# Refining a nanobody against a Bacillaceae glutaredoxin domain protein

The target was a glutaredoxin domain-containing protein from Bacillaceae, possibly a single domain of a longer chain. The site lay around its Cys-Pro-Tyr-Cys motif and included a nearby helix and loops. The binder was a 122-residue nanobody, numbered here sequentially along the chain.

Target sequence: MKMMIIEPPSFRHPPGCQLTAFGTNHKSIHGRFVKMNKVTVYTTTHCPYCMMLKKFLKEQDIPFTEVNLDKNPSMIAKLVNTTGQLGVPQTEVNGRWIIGYDPTRILEALK

Starting nanobody: QVQLQESGGGSVQAGGSLTLSCAASGYTSSIKSTGWFRQAPGKENEGVAAIVLSLGVTTYADSVKGRFTISRDNAKDTVYLRMNSLKPEDTAIYYCASSKHYMWSPGMYLYWGQGTQVTVSS

In silico complex, binder last:
Amino acid sequence: MKMMIIEPPSFRHPPGCQLTAFGTNHKSIHGRFVKMNKVTVYTTTHCPYCMMLKKFLKEQDIPFTEVNLDKNPSMIAKLVNTTGQLGVPQTEVNGRWIIGYDPTRILEALK
Amino acid sequence: QVQLQESGGGSVQAGGSLTLSCAASGYTSSIKSTGWFRQAPGKENEGVAAIVLSLGVTTYADSVKGRFTISRDNAKDTVYLRMNSLKPEDTAIYYCASSKHYMWSPGMYLYWGQGTQVTVSS
Repeated sequence: MKMMIIEPPSFRHPPGCQLTAFGTNHKSIHGRFVKMNKVTVYTTTHCPYCMMLKKFLKEQDIPFTEVNLDKNPSMIAKLVNTTGQLGVPQTEVNGRWIIGYDPTRILEALK
Repeated sequence: QVQLQESGGGSVQAGGSLTLSCAASGYTSSIKSTGWFRQAPGKENEGVAAIVLSLGVTTYADSVKGRFTISRDNAKDTVYLRMNSLKPEDTAIYYCASSKHYMWSPGMYLYWGQGTQVTVSS
């Protein structure tokens, strides 16, 4: 049996991608509502790029919900019908989908 | 462990059709998804199509949509790639690969076949 590590279809990860910090608006003493971003990360077990993405989000103080598709297989058909992709991670930010490890596109989707 | 055996490769004229098979043996109940990859000389390996075996959910590379169809026969532990309207740029070694996971990511362990050559002449 031949072992080979191959990039999944449609997945792209540019070399040397820089992480950038975005500031968020803090609540003032007048109690302005801060826009709450809804970030959901779809992952699987033993996924290095999923671990990298979660680390990036935590370092940026971006709250997110994780859905592990190995533990939630009922979600797979809906996800693939929506994005057309079997690759993970996939991130939904306020209804916008980002495929793979792409911090730049995630930050753009946040604003 | 799992062993994969591809078959069905060969030479055809442009516009022709071939069907590849990927037969799995060994501990096949552990496999949740199977896909096809190809590598042309001097090019990087690229994904072609994949299927989630229990659900029948499929995905395709843009370059093959509408021409290729992936399917499975779970009773035979076999996955098929029907290739229609073949072009010279489809010439490559085609590999099947299977995962214990529904979804795929770089760095994951995959079971690989040995490959089958597809040659499309103009």

Nothing was measured: every structure and outcome below came from a computational model.

At the start, the binder's CDR2 lay against the target helix carrying Ile76, Ala77 and Val80. CDR3 ran along the target loop containing Leu86 and Val88 and reached toward Tyr49. Each trial made one substitution in the running best and was compared with it.

## Trial 1: W104R

W104R in CDR3 ranked far lower. The binder's Trp104 had formed backbone hydrogen bonds with the target's Leu86 and Val88, and with arginine no reliable pose emerged. Arginine has the same backbone groups, so the fault probably lay in placing a flexible, charged side chain beside a nonpolar loop.

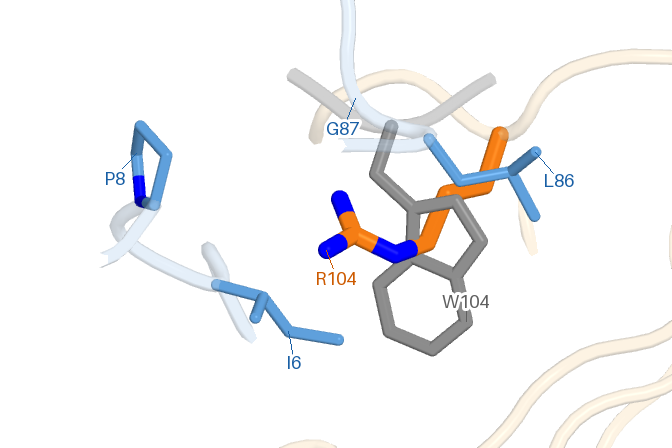
W104R near the target's Leu86 and Gly87, with the old side chain gray, the new one orange and target residues blue. Only one of the repeated predictions is pictured each time, with dashes for its possible hydrogen bonds; the text goes by what most predictions agree on, which may be fewer bonds.

## Trial 2: L55F

L55F in CDR2 came out behind in the prediction. Leucine had packed against the target's Ile76, whereas the phenylalanine variant could not be placed with confidence. Both side chains are hydrophobic, which suggested that the larger, rigid ring was the wrong shape.

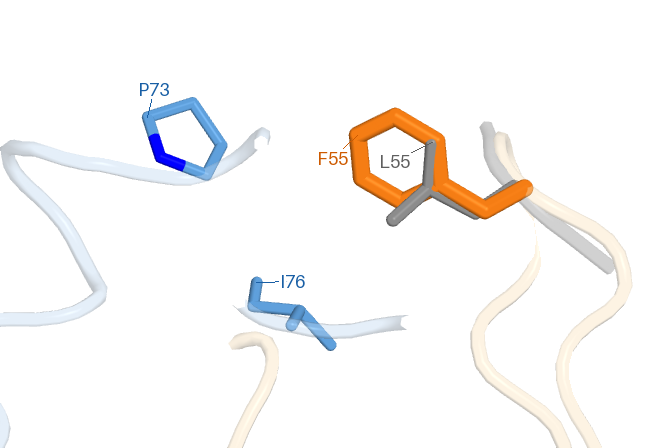
L55F beside the target's Pro73 and Ile76.

## Trial 3: H101S

H101S in CDR3 was predicted to be neutral and was not kept. Histidine had hydrogen-bonded to the target's Asp70, while serine made no lasting contact. The pose shifted, the binder's Met103 replaced Met108 against the target's Thr44, and Ser105 lost its hydrogen bond to target Val88. The bond to Asp70 appeared dispensable, perhaps because water can satisfy such polar groups equally well.

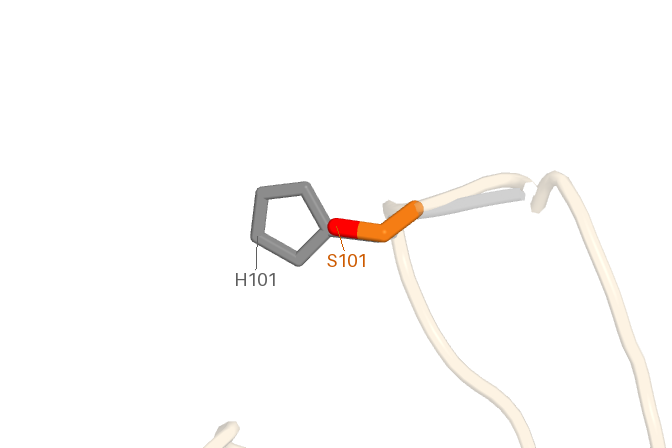
H101S, with the old binder laid onto the new pose and no target residue near enough to draw.

## Trial 4: Y102D

With Y102D in CDR3, predicted affinity fell sharply. The tyrosine had rested on the target's Pro73 and Ile76, and the aspartate variant had no dependable pose. A short, charged side chain probably could not cover this nonpolar patch, and the target's nearby Asp70 may have repelled it.

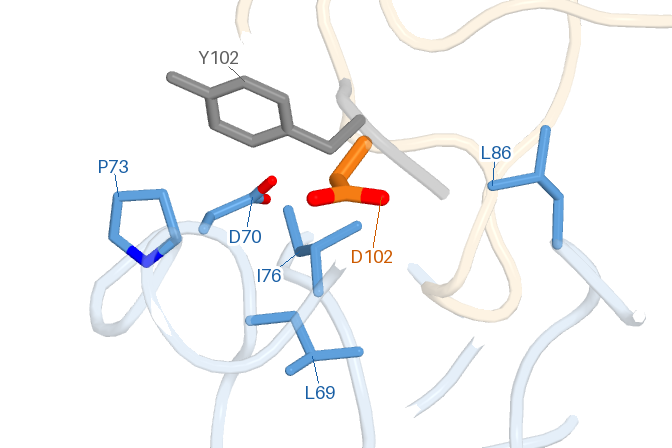
Y102D laid onto the earlier pose, near the target's Asp70, Pro73 and Ile76.

## Trial 5: P106A

P106A in CDR3 ranked about level with the running best. Proline had touched the target's Glu7, Pro8 and Tyr49, of which alanine retained only Tyr49. The pose moved, and the binder's His101, Ser105 and Met108 also lost interactions. These losses cost little, suggesting that the proline ring was not essential, but the substitution was not adopted.

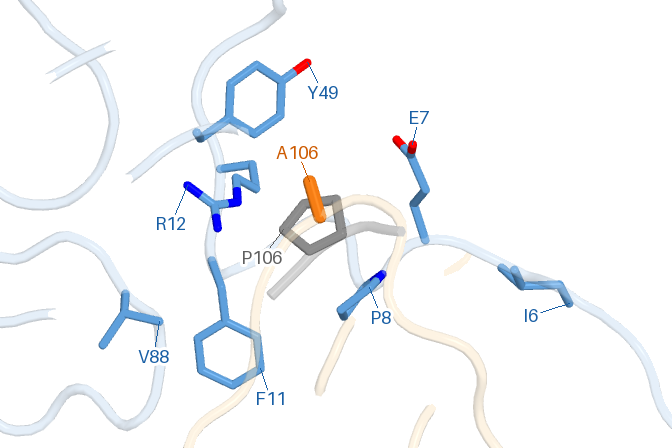
P106A near the target's Glu7, Pro8 and Tyr49.

## Trial 6: L55K

L55K made the nanobody much less likely to bind, by the model. Leucine's contact with the target's Ile76 gave way to an uncertain pose. Lysine is unbranched and ends in a charge that is costly to bury, so it was probably a poor partner for isoleucine.

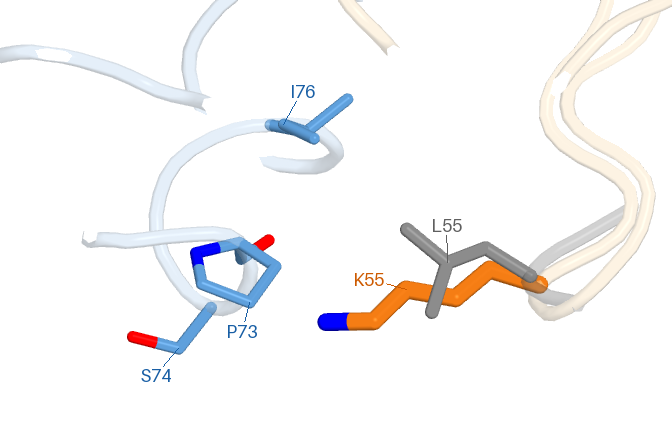
L55K laid onto the earlier pose, beside the target's Pro73, Ser74 and Ile76.

## Trial 7: S105Y

S105Y in CDR3 ranked higher and became the running best. Serine had touched the target's Val88 and hydrogen-bonded to its backbone. Tyrosine gave up that bond but kept the packing and extended it to the target's His46, Cys47 and Pro48.

The pose adjusted, bringing the binder's Met103 against target Thr44 and Trp104 against target Leu86, while His101 and Met108 lost their contacts with Asp70 and Thr44. The gain plausibly came from the aromatic ring covering a surface that serine was too small to reach.

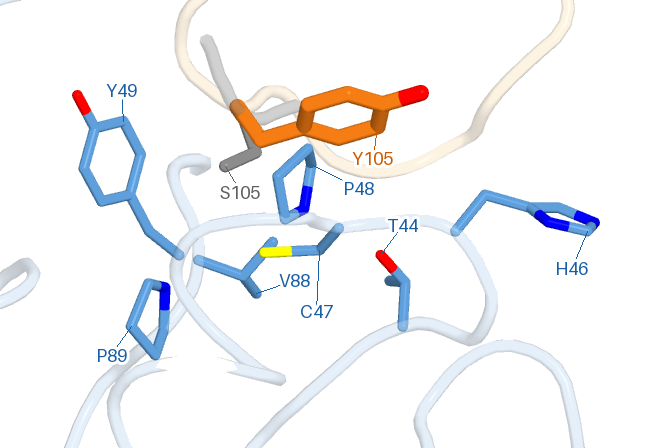
S105Y among the target's His46, Cys47, Pro48 and Val88.

## Trial 8: V57M

V57M in CDR2 was predicted to be strongly deleterious. Valine had sat against Ala77 and Val80 of the target helix, and methionine left the model without a convincing complex. The longer side chain may have crowded a place where the two proteins approached closely.

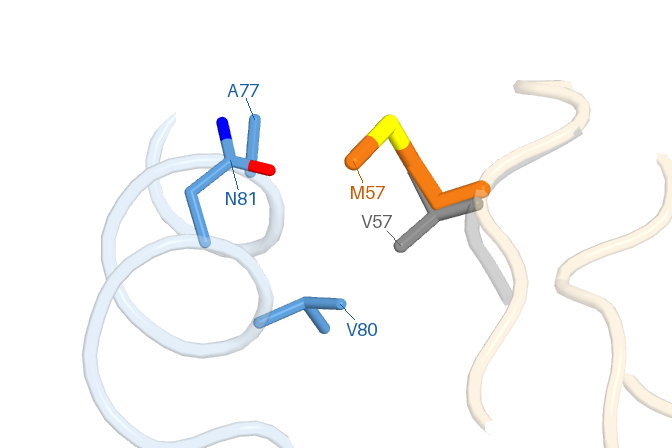
V57M facing the target's Ala77, Val80 and Asn81.

## Trial 9: V52L

Predicted affinity rose with V52L in CDR2, which was carried forward alongside S105Y. Both valine and leucine packed on the target's Leu86, so the clearest changes lay elsewhere. In the shifted pose, the binder's framework residues Ala61 and Asp62 formed backbone hydrogen bonds with target Phe11, and Thr59 packed on target Gly84. The binder's Met103 lost touch with Ile76, as did Tyr105 with Val88. The extra carbon may have helped by changing how the nanobody was seated.

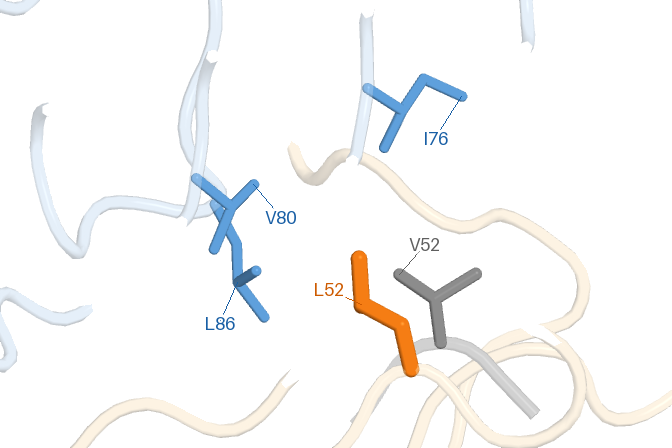
V52L near the target's Ile76, Val80 and Leu86.

## Trial 10: M103L

M103L in CDR3 ranked lower. Methionine had occupied a largely hydrophobic pocket formed by the target's Thr44, Leu69, Val80, Leu86 and Val88. Leucine made similar contacts, exchanging Val80 for Ile76. That exchange did not clearly explain the result, although a flexible, unbranched chain may have fitted the pocket better.

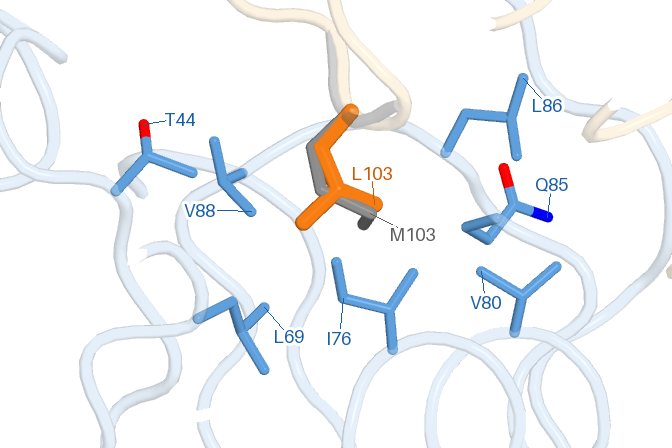
M103L among the target's Thr44, Leu69, Ile76, Val80, Leu86 and Val88.

## Trial 11: M108S

The prediction put M108S in CDR3 behind the running best. In that design, Met108 packed on Ile5 of the target's N-terminal strand and shared a backbone hydrogen bond with it. Serine only grazed Ile5. The binder's Gly107 also lost its bond to Ile5, and Tyr109 left the target's Lys2 and Met4.

New packing by the binder's Tyr105 on Val88 and Trp112 on Ile6 did not compensate. The methionine side chain seemed to help hold the target strand against CDR3.

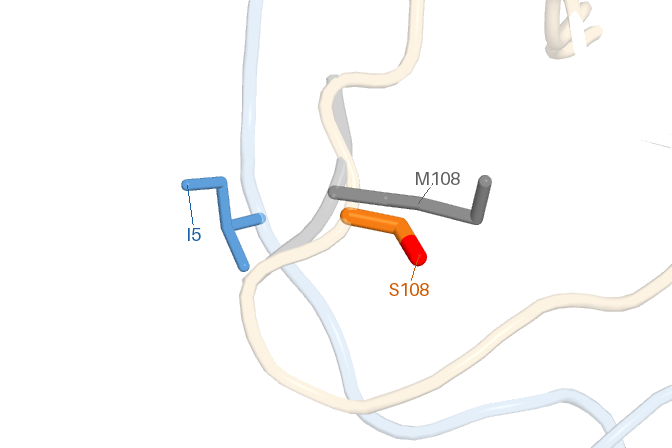
M108S beside the target's Ile5.

## Trial 12: G107V

G107V in CDR3 came out far behind in the prediction. Glycine had made a backbone hydrogen bond with the target's Ile5, but valine yielded no trustworthy pose. Glycine takes little room and permits backbone angles that a β-branched residue resists, and either property could have mattered here.

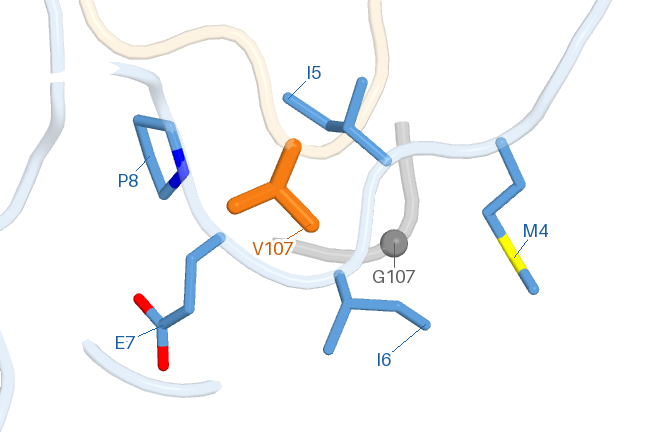
G107V laid onto the earlier pose, alongside the target's Met4 to Pro8.

## Trial 13: L110I

L110I in CDR3 left predicted affinity essentially unchanged, and leucine was retained. Both isomers formed a backbone hydrogen bond with the target's Met3 and packed on its Ile5. The binder's Leu52, Tyr105 and Pro106 picked up contacts with target Val80, Val88 and Ile6, respectively, to no evident benefit. This position apparently accepted either branching pattern.

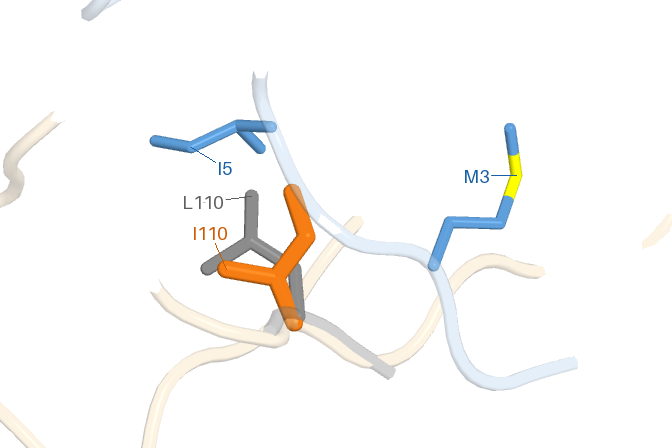
L110I beside the target's Met3 and Ile5.

## Trial 14: L55G

L55G ranked far below the running best. Glycine removed the side chain that had met the target's Ile76, and the model found no secure placement. Together with the phenylalanine and lysine variants, this suggested a need for a medium-sized aliphatic side chain.

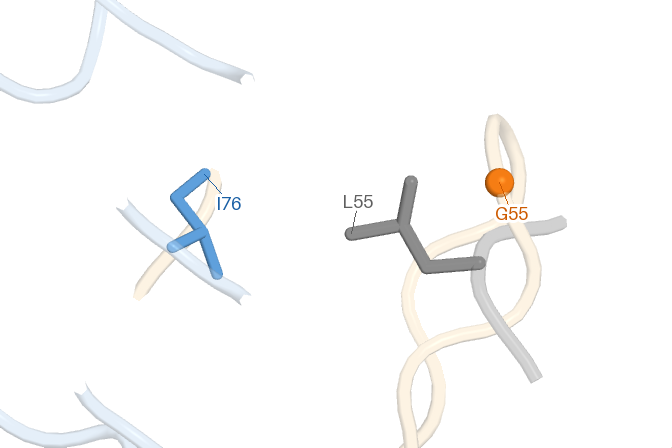
L55G opposite the target's Ile76.

## Trial 15: P106V

P106V was predicted to be beneficial and joined S105Y and V52L in the running best. Valine preserved proline's contacts with the target's Glu7, Pro8 and Tyr49 and added Ile6. Its branched side chain may have fitted this surface more closely. Removing the ring was unlikely to be the whole reason, since alanine had earlier been neutral.

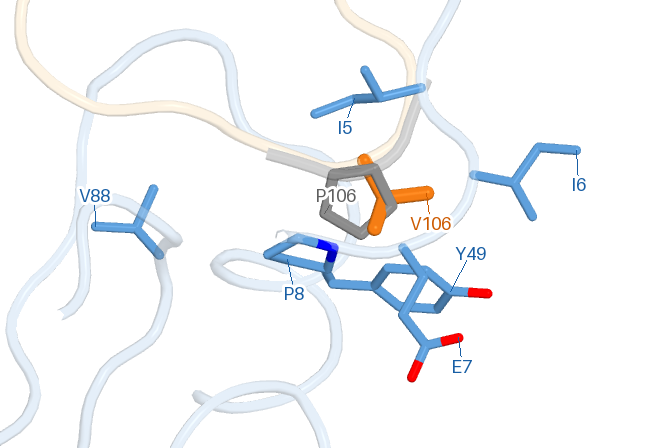
P106V among the target's Ile6, Glu7, Pro8 and Tyr49.

## Trial 16: W104R

W104R, now tested in the updated nanobody, was again much less likely to bind, by the model. Arginine kept the backbone hydrogen bonds to the target's Leu86 and Val88 and the packing on Leu86, but lost tryptophan's contact with Pro9. The pose shifted, and the binder's Phe37, Ala50 and Thr59 all stopped packing on target Phe11, although Thr59 gained Leu86.

The backbone bonds alone were evidently insufficient. The broad indole ring probably helped support the target's Pro9 to Phe11 segment against the nanobody.

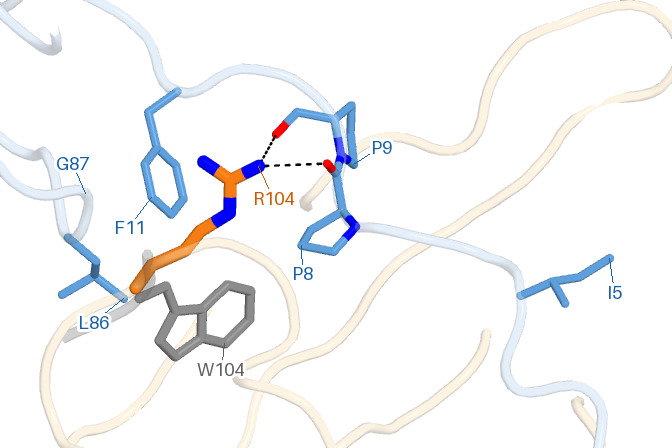
W104R near the target's Pro9, Phe11 and Leu86.

## Trial 17: V106A

V106A ranked about the same, so valine stayed. Alanine kept the target's Tyr49 but lost Ile6, Glu7 and Pro8, and the binder's Ala61 and Asp62 lost their backbone bonds to target Phe11. The contacts did not explain why so little changed. With alanine roughly matching both proline and valine, the earlier gain could not be firmly attributed to extra packing.

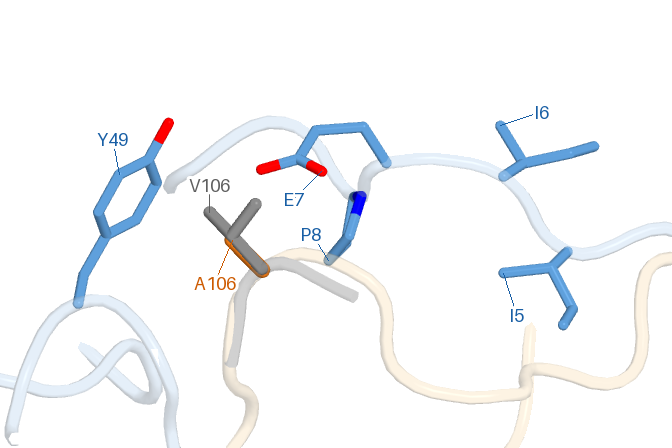
V106A near the target's Ile6, Glu7, Pro8 and Tyr49.

## The final design

The best design overall was that of trial 15, combining V52L, S105Y and P106V. It ranked far higher than the starting nanobody, and its interface was predicted with confidence.

Final sequence: QVQLQESGGGSVQAGGSLTLSCAASGYTSSIKSTGWFRQAPGKENEGVAAILLSLGVTTYADSVKGRFTISRDNAKDTVYLRMNSLKPEDTAIYYCASSKHYMWYVGMYLYWGQGTQVTVSS

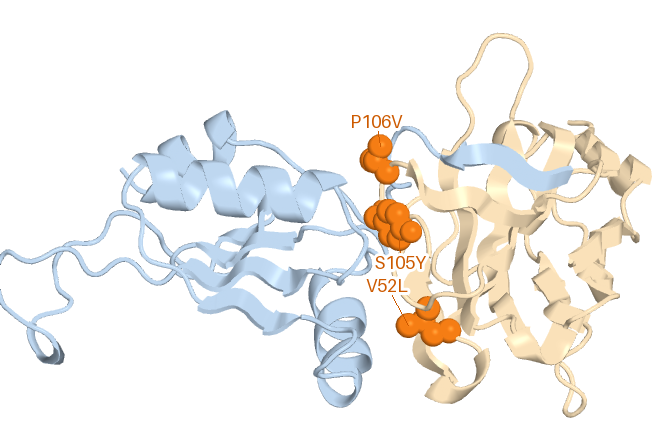
The final complex, with the target pale blue, the binder pale orange and the side chains that differ from the start as orange spheres.

## What this target wants from a binder

The predictions favored close nonpolar packing supported by backbone hydrogen bonds. In CDR3, they preferred an aromatic Tyr102 on the target's Ile76, a flexible Met103 in the pocket around Leu69 and Val88, and a broad Trp104 against Pro9 and Leu86. Tyr105 covered the target's His46 to Pro48, and in the final model also hydrogen-bonded to the His46 backbone. In CDR2, the favored side chains were aliphatic and closely sized: Leu52 on the target's Val80 and Leu86, Leu55 on Ile76, and Val57 on Ala77 and Val80.

Farther along, the binder's backbone from Gly107 to Trp112 paired with the target's N-terminal strand, where the model favored glycine at 107 and a substantial hydrophobic side chain at 108. Binder positions 101, 106 and 110 were more tolerant, with valine a reasonable choice at 106.

The predictions argued against charges at binder positions 55, 102 and 104, against extra bulk at 55, 57 and 107, and against stripping back the side chains at 55 and 108. Even a conservative change, such as leucine for Met103, could lower predicted affinity.